# Side-chain replacements in a minibinder against nucleoside diphosphate kinase

The target was nucleoside diphosphate kinase from Dehalococcoides mccartyi.

Target sequence: MERTLLLVKPDGVNRGLSGEILGRMEKLGLKLIGLRMLQMDAVLADKHYAPHRARPFFKDLVTYITSGPITAAVFEGENAVEKMRKAMGATDPAKSEKGTVRGDLGIDIEQNTVHGSDSAENAKHEISLFFSESELVNYDRR

Starting binder sequence: SAIRKLIRSIYLAMGDPDFAKELEGLLETFKKMFEKFKGDISEKAAKEIEKLFEEIEKDPENHEKKVDRIAEILQEEYNQ

Structure prediction before any mutation:
């Protein structure tokens, strides 16, 4: 079973959308195995955005993701990475189809509501930034 | 500001692995955002950015340096 990370970004949290977004992911048949709400500090944000550290806009990314709390979740299931990214929609909410998170709920490219891991390998790394193994659970989903 | 918003949008989108696949739609959005403030930056900068948009449309497979250059020009104008 494949694992992936979901983040509900500050613009999703401050609009009260965490529950709806989590519910959409569970309706894909994905099993929720980890869930926490947190305020990212600059250290965690630096690690999450490490691929962009040398870019001139890096500080703006850190400011955005630390501007309010986020909801972080780990989902597990067959093809979880691809299923979640399809359900999220396009990077630009204005170009996202109705029925996707961004098409229904997204604001704009900068405030596009959710993050989902882009590969299984990156999912492993990203999950380890937000969760210890003991914070991930196992159960039978019907 | 409108300039900073476009710069962030460009770089956030470039960081997405689907950027090349979504390029046509993203450029359309970037151009709409640019049009809202192009009168507020130097004429030289605005013309250079418009030329870069055209070049990307004509040769989308070689877009990365040109998109980087658009963001660089915008950053220079913002810092003035």

All structures and outcomes described here were predicted by computation, and none was measured in an experiment.

1. The first candidate carried Pro17Tyr, in the loop after the binder's first helix, where proline rested against target Asp118. It was a poorer predicted binder than the starting design, which remained the baseline. Tyrosine kept that contact and reached target Pro51, while binder Leu12 and Leu26 gained contacts with target Tyr64 and Thr91, respectively. Proline's restraint on the loop may have been worth more than the added contact.

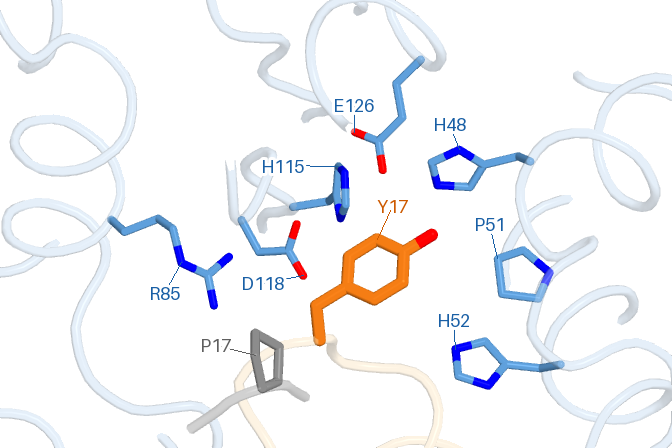
Pro17Tyr, with the old side chain in gray, the new one in orange and target residues, including Pro51 and Asp118, in blue. Dashes in these pictures mark polar contacts in a single prediction; a bond that most other predictions lack is treated as absent in the text.

2. Gly25Tyr put an aromatic ring on the binder's second helix, where glycine had only grazed target Lys95. The result was a far poorer predicted binder. It could not be placed reliably on the target, so the cause is uncertain, but the ring may have been too large for this edge of the interface.

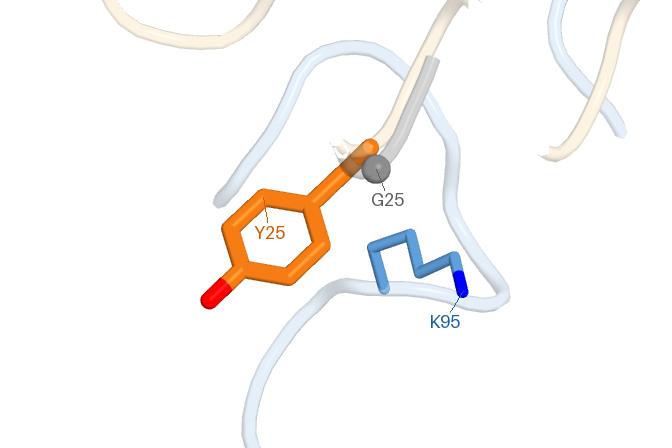
Gly25Tyr, shown with target Lys95.

3. Tyr11Met replaced a first-helix residue that lay against target Arg55, Pro56 and Phe57. Predicted binding was about the same, and the baseline kept its tyrosine. Methionine retained Phe57 and exchanged the other partners for target Asp60 and Leu61, while binder Asp16 lost its hydrogen bond to target Thr91. The gains and losses apparently balanced.

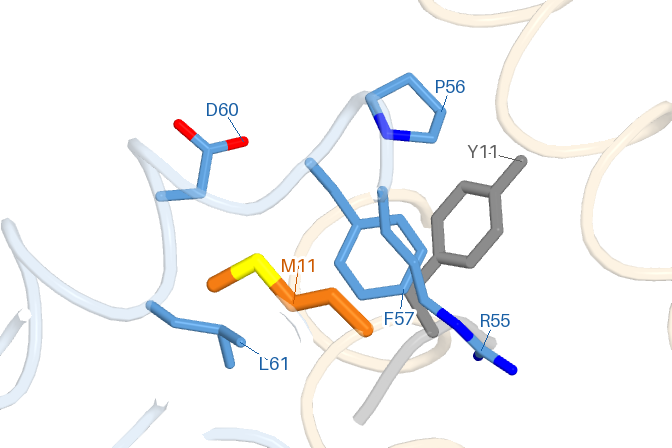
Tyr11Met, with target Arg55, Pro56, Phe57, Asp60 and Leu61.

4. Ser9Phe enlarged a first-helix residue that sat against target Ile109. This candidate was a far poorer predicted binder than the baseline and gave no dependable model of the complex. Although phenylalanine and isoleucine are chemically compatible, the space beside this target loop probably suited only a small side chain.

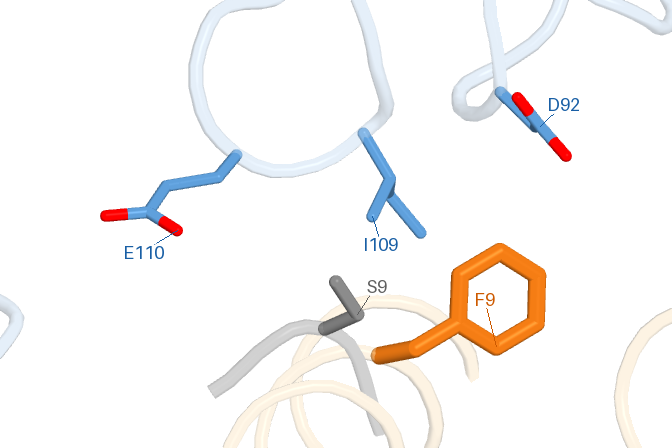
Ser9Phe, with target Asp92, Ile109 and Glu110.

5. One helical turn farther along, Ala13Phe replaced a methyl group that brushed target Thr91 and Ile109. A far poorer predicted binder resulted, with no well-defined position on the target. Light contact need not mean spare room: alanine may have allowed a close approach of the helix that the ring obstructed.

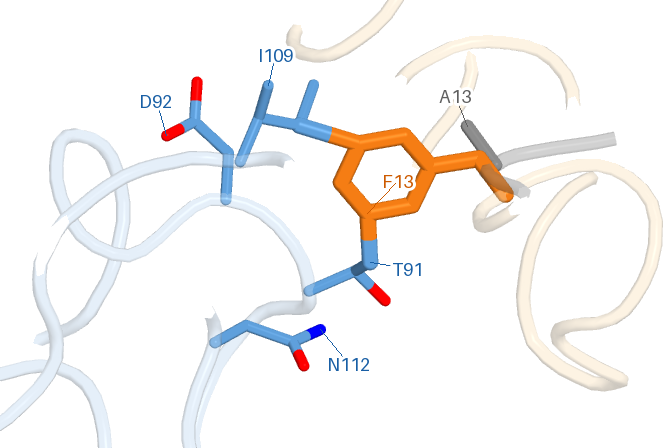
Ala13Phe, with target Thr91, Asp92, Ile109 and Asn112.

6. Tyr11Phe removed only the hydroxyl from the binder ring that met target Arg55, Pro56 and Phe57. The candidate was a poorer predicted binder, and its placement was uncertain. Loss of the hydroxyl cannot be the whole reason, since methionine also lacked it and had been tolerated. The contacts left the difference unexplained.

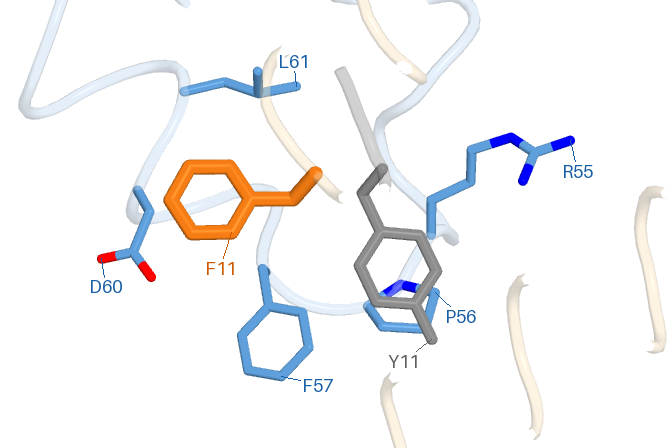
Tyr11Phe, with target Arg55, Pro56, Phe57, Asp60 and Leu61.

7. Glu22His altered a second-helix glutamate that touched target Ala90 and made hydrogen bonds to the backbone and side chain of target Thr91. It gave a far poorer predicted binder, for which no reliable contacts could be read. Histidine can form hydrogen bonds too, but its rigid ring probably could not reproduce the carboxylate's geometry at this loop.

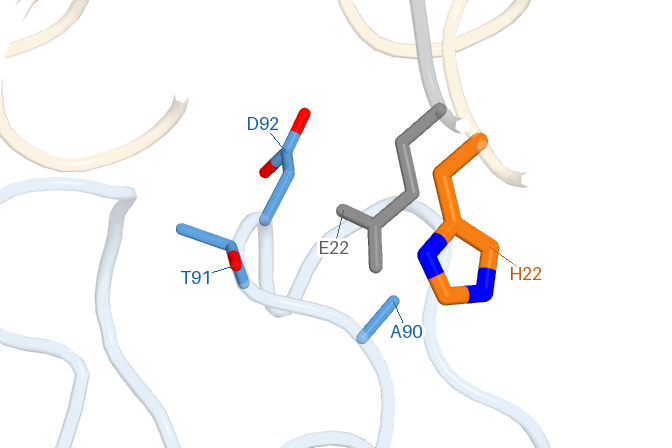
Glu22His, with target Ala90, Thr91 and Asp92.

8. In Phe30Trp, a second-helix ring that leaned on target Ile109 gave way to a larger one. Compared with the baseline, this was a far poorer predicted binder, and no convincing complex emerged. The indole may have crowded Ile109 or disturbed the packing of the binder's own helices.

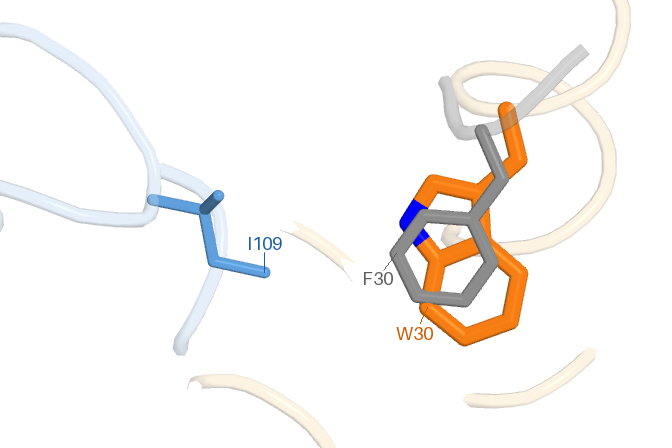
Phe30Trp, shown with target Ile109.

9. Arg8Glu reversed the charge of a first-helix residue that formed salt bridges with target Asp60 and Glu110. The candidate was a comparable predicted binder and was not carried forward. Glutamate still touched Glu110, now bringing like charges together, while binder Leu12 gained contact with target Tyr64 and binder Asp68 with target Pro56. These gains may have compensated, or the original bridges may have contributed little, as is common for ion pairs exposed to water.

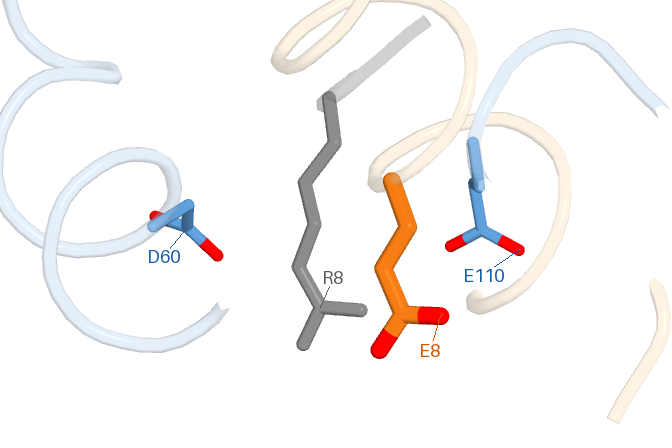
Arg8Glu, with target Asp60 and Glu110.

10. Glu22Met substituted a nonpolar chain for the binder glutamate that lay on target Ala90 and hydrogen-bonded to Thr91. This was a far poorer predicted binder, without a trustworthy bound arrangement. Methionine has similar length and flexibility, so this result and the histidine one together suggested that the carboxylate itself mattered.

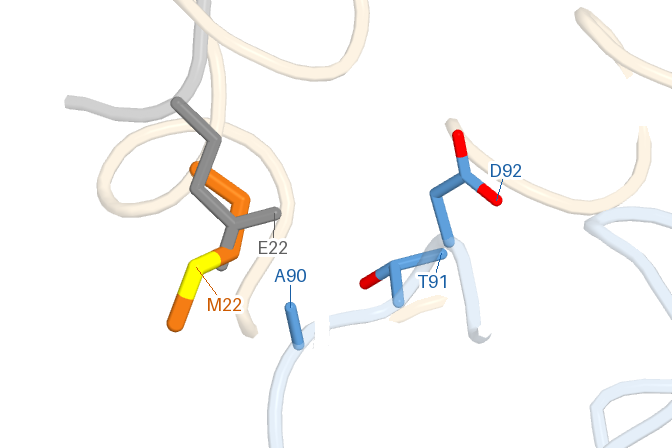
Glu22Met, with target Ala90, Thr91 and Asp92.

11. Ser9Lys introduced a long, positive side chain where binder serine met target Ile109, a residue flanked by the acidic Asp108 and Glu110. The replacement made a poorer predicted binder whose position on the target was unresolved. As with phenylalanine, size was the likely obstacle, although lysine's flexibility or charge may have softened the penalty.

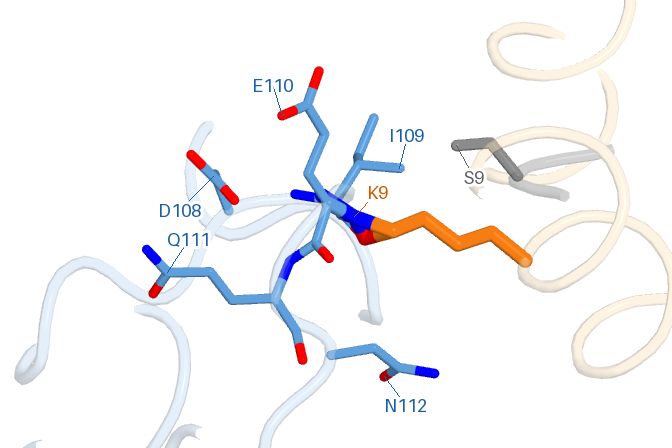
Ser9Lys, with the target segment from Asp108 to Asn112.

12. Tyr11Arg exchanged the binder ring lying along target Arg55, Pro56 and Phe57 for a positively charged chain. This candidate was a far better predicted binder and became the baseline. Arginine stayed against Phe57 and formed a salt bridge with target Asp60. Binder Leu12 also gained contacts with target Asp60 and Tyr64, and binder Asp68 with target Pro56. Methionine had reached both Phe57 and Asp60 without benefit, which pointed to the charge pairing as the likely advantage.

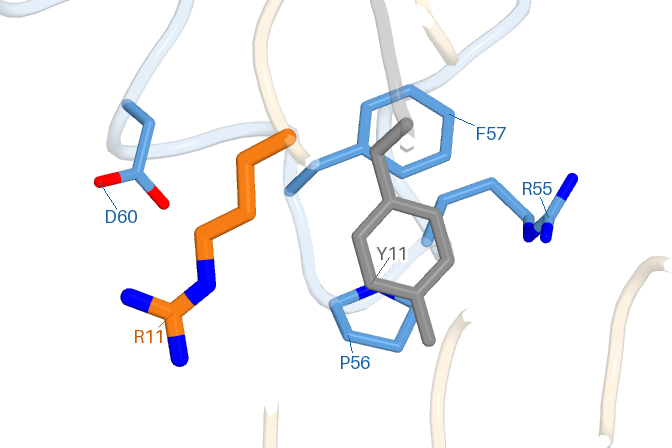
Tyr11Arg, with target Arg55, Pro56, Phe57 and Asp60.

13. On the new baseline, Glu24Ala shortened a second-helix residue that had no persistent contact with the target. Predicted binding was essentially unchanged, and glutamate was retained. Alanine found no lasting partner either, consistent with a position that played little part in recognition.

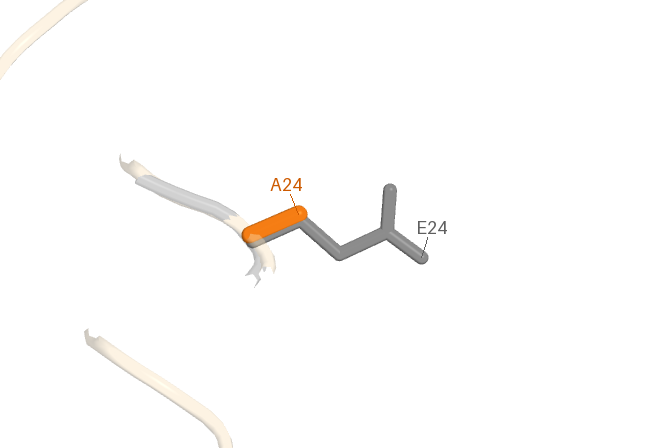
Glu24Ala, with no target residue near enough to be drawn.

14. Met14Ala trimmed a side chain near the end of the binder's first helix that rested on target Phe57. The candidate proved a far poorer predicted binder and could not be positioned with confidence. A methyl group was probably too short to cover the target ring, although lost packing within the binder could also have contributed.

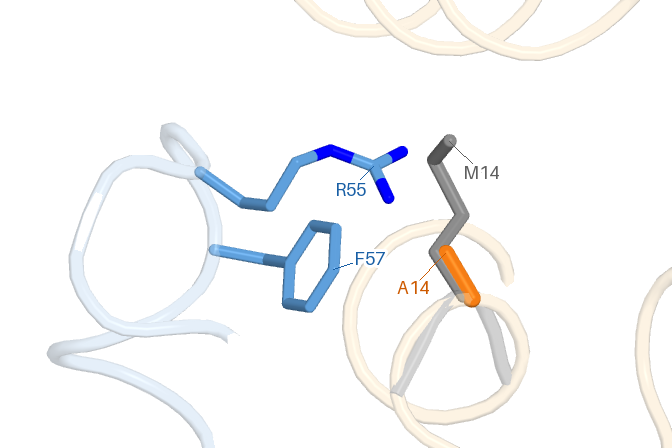
Met14Ala, with target Arg55 and Phe57.

15. Met14Gln replaced the same methionine, in contact with target Phe57, with a polar residue of similar length. It yielded a better predicted binder, which became the baseline with Arg11 still in place. Glutamine preserved the Phe57 contact, supporting the inference that reach mattered here. Its amide may have suited a partly exposed site, but no new contact accounted for the gain.

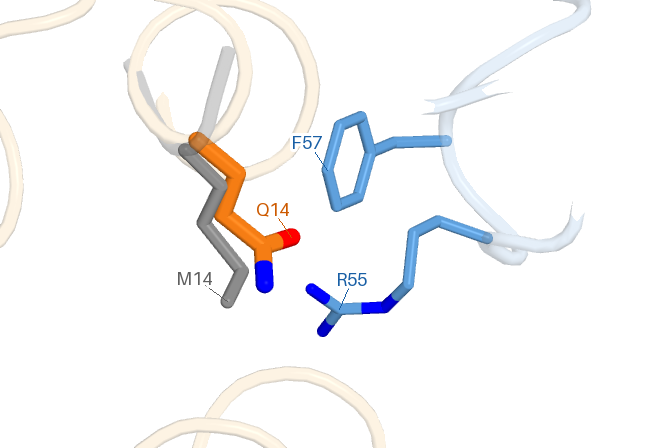
Met14Gln, with target Arg55 and Phe57.

16. Gly25Asp added a short acidic side chain where the binder had only skimmed target Lys95. The candidate was neither a better nor a poorer predicted binder, so glycine stayed. Aspartate made fuller contact with Lys95 but formed no salt bridge. The position evidently did not require glycine, making bulk a plausible cause of the tyrosine result on the earlier baseline.

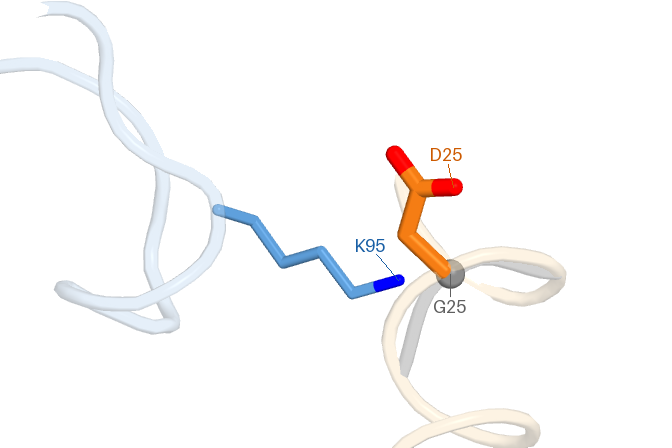
Gly25Asp, shown with target Lys95.

17. Thr29Ala cut back a second-helix residue that hydrogen-bonded to target Asp92 and lay against target Ile109. The result was a roughly equivalent predicted binder, and the baseline stood. Alanine lost the hydrogen bond and kept only glancing contact with both residues. The bond may have been worth little, or alanine's preference for helices may have offset its loss.

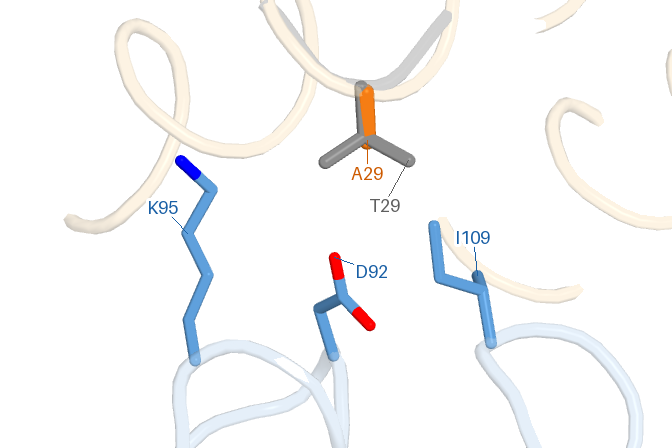
Thr29Ala, with target Asp92, Lys95 and Ile109.

18. Asp16Glu lengthened an acidic residue in the binder's loop by one methylene group. In the baseline, aspartate touched and hydrogen-bonded to target Thr91 and formed a salt bridge with target Arg102. The candidate was a better predicted binder and was kept. Glutamate retained the Arg102 bridge and the contact with Thr91, hydrogen-bonded to target Asn112 in place of Thr91, and added a salt bridge with target Lys9. The backbone of binder Gly15 also gained a hydrogen bond to target His52. The extra reach probably carried the same charge to a more complementary spot.

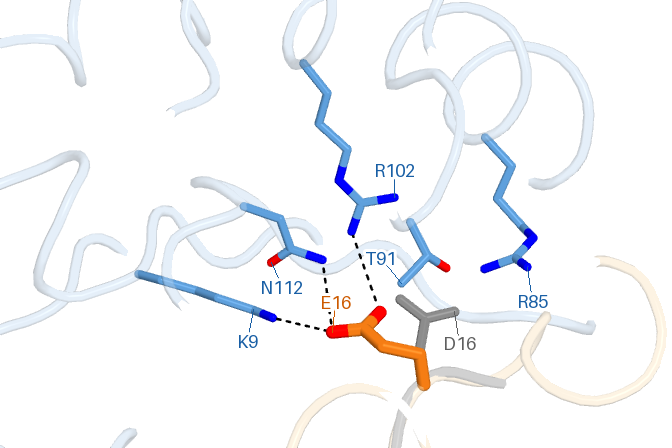
Asp16Glu, with target Lys9, Arg85, Thr91, Arg102 and Asn112.

The best design overall carried Tyr11Arg + Met14Gln + Asp16Glu. It was a far better predicted binder than the starting design, and its interface was modelled with confidence.

Final binder sequence: SAIRKLIRSIRLAQGEPDFAKELEGLLETFKKMFEKFKGDISEKAAKEIEKLFEEIEKDPENHEKKVDRIAEILQEEYNQ

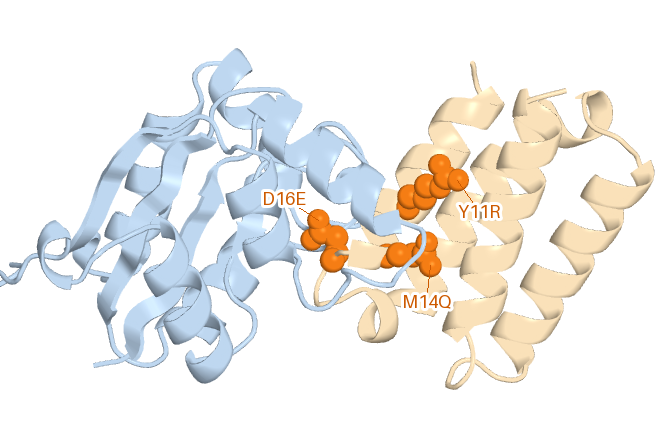
The final complex, with the target in pale blue, the binder in pale orange and the side chains from Tyr11Arg + Met14Gln + Asp16Glu as orange spheres.

Against this target, the predictions favored long polar side chains matched to their partners in reach and charge. At the target helix bearing Phe57 and Asp60, they preferred arginine at binder position 11, which met both the ring and the acid, and glutamine at position 14, which was long enough to touch the ring. Binder Leu12, never varied, supplied neighboring nonpolar contact with target Leu61 and Tyr64. Glutamate was preferred at binder position 16, facing target Lys9, Arg102 and Asn112, and at position 22, hydrogen-bonded to target Thr91.

Around target Ile109, the predictions favored keeping the existing fit, with small residues at binder positions 9 and 13 and phenylalanine at 30. Binder positions 8, 24 and 29 tolerated the replacements tried. The changes to avoid in the binder were added bulk at 9, 13 or 30, tyrosine in place of Pro17 or Gly25, phenylalanine at 11, shortening to alanine at 14, and loss of the carboxylate at 22.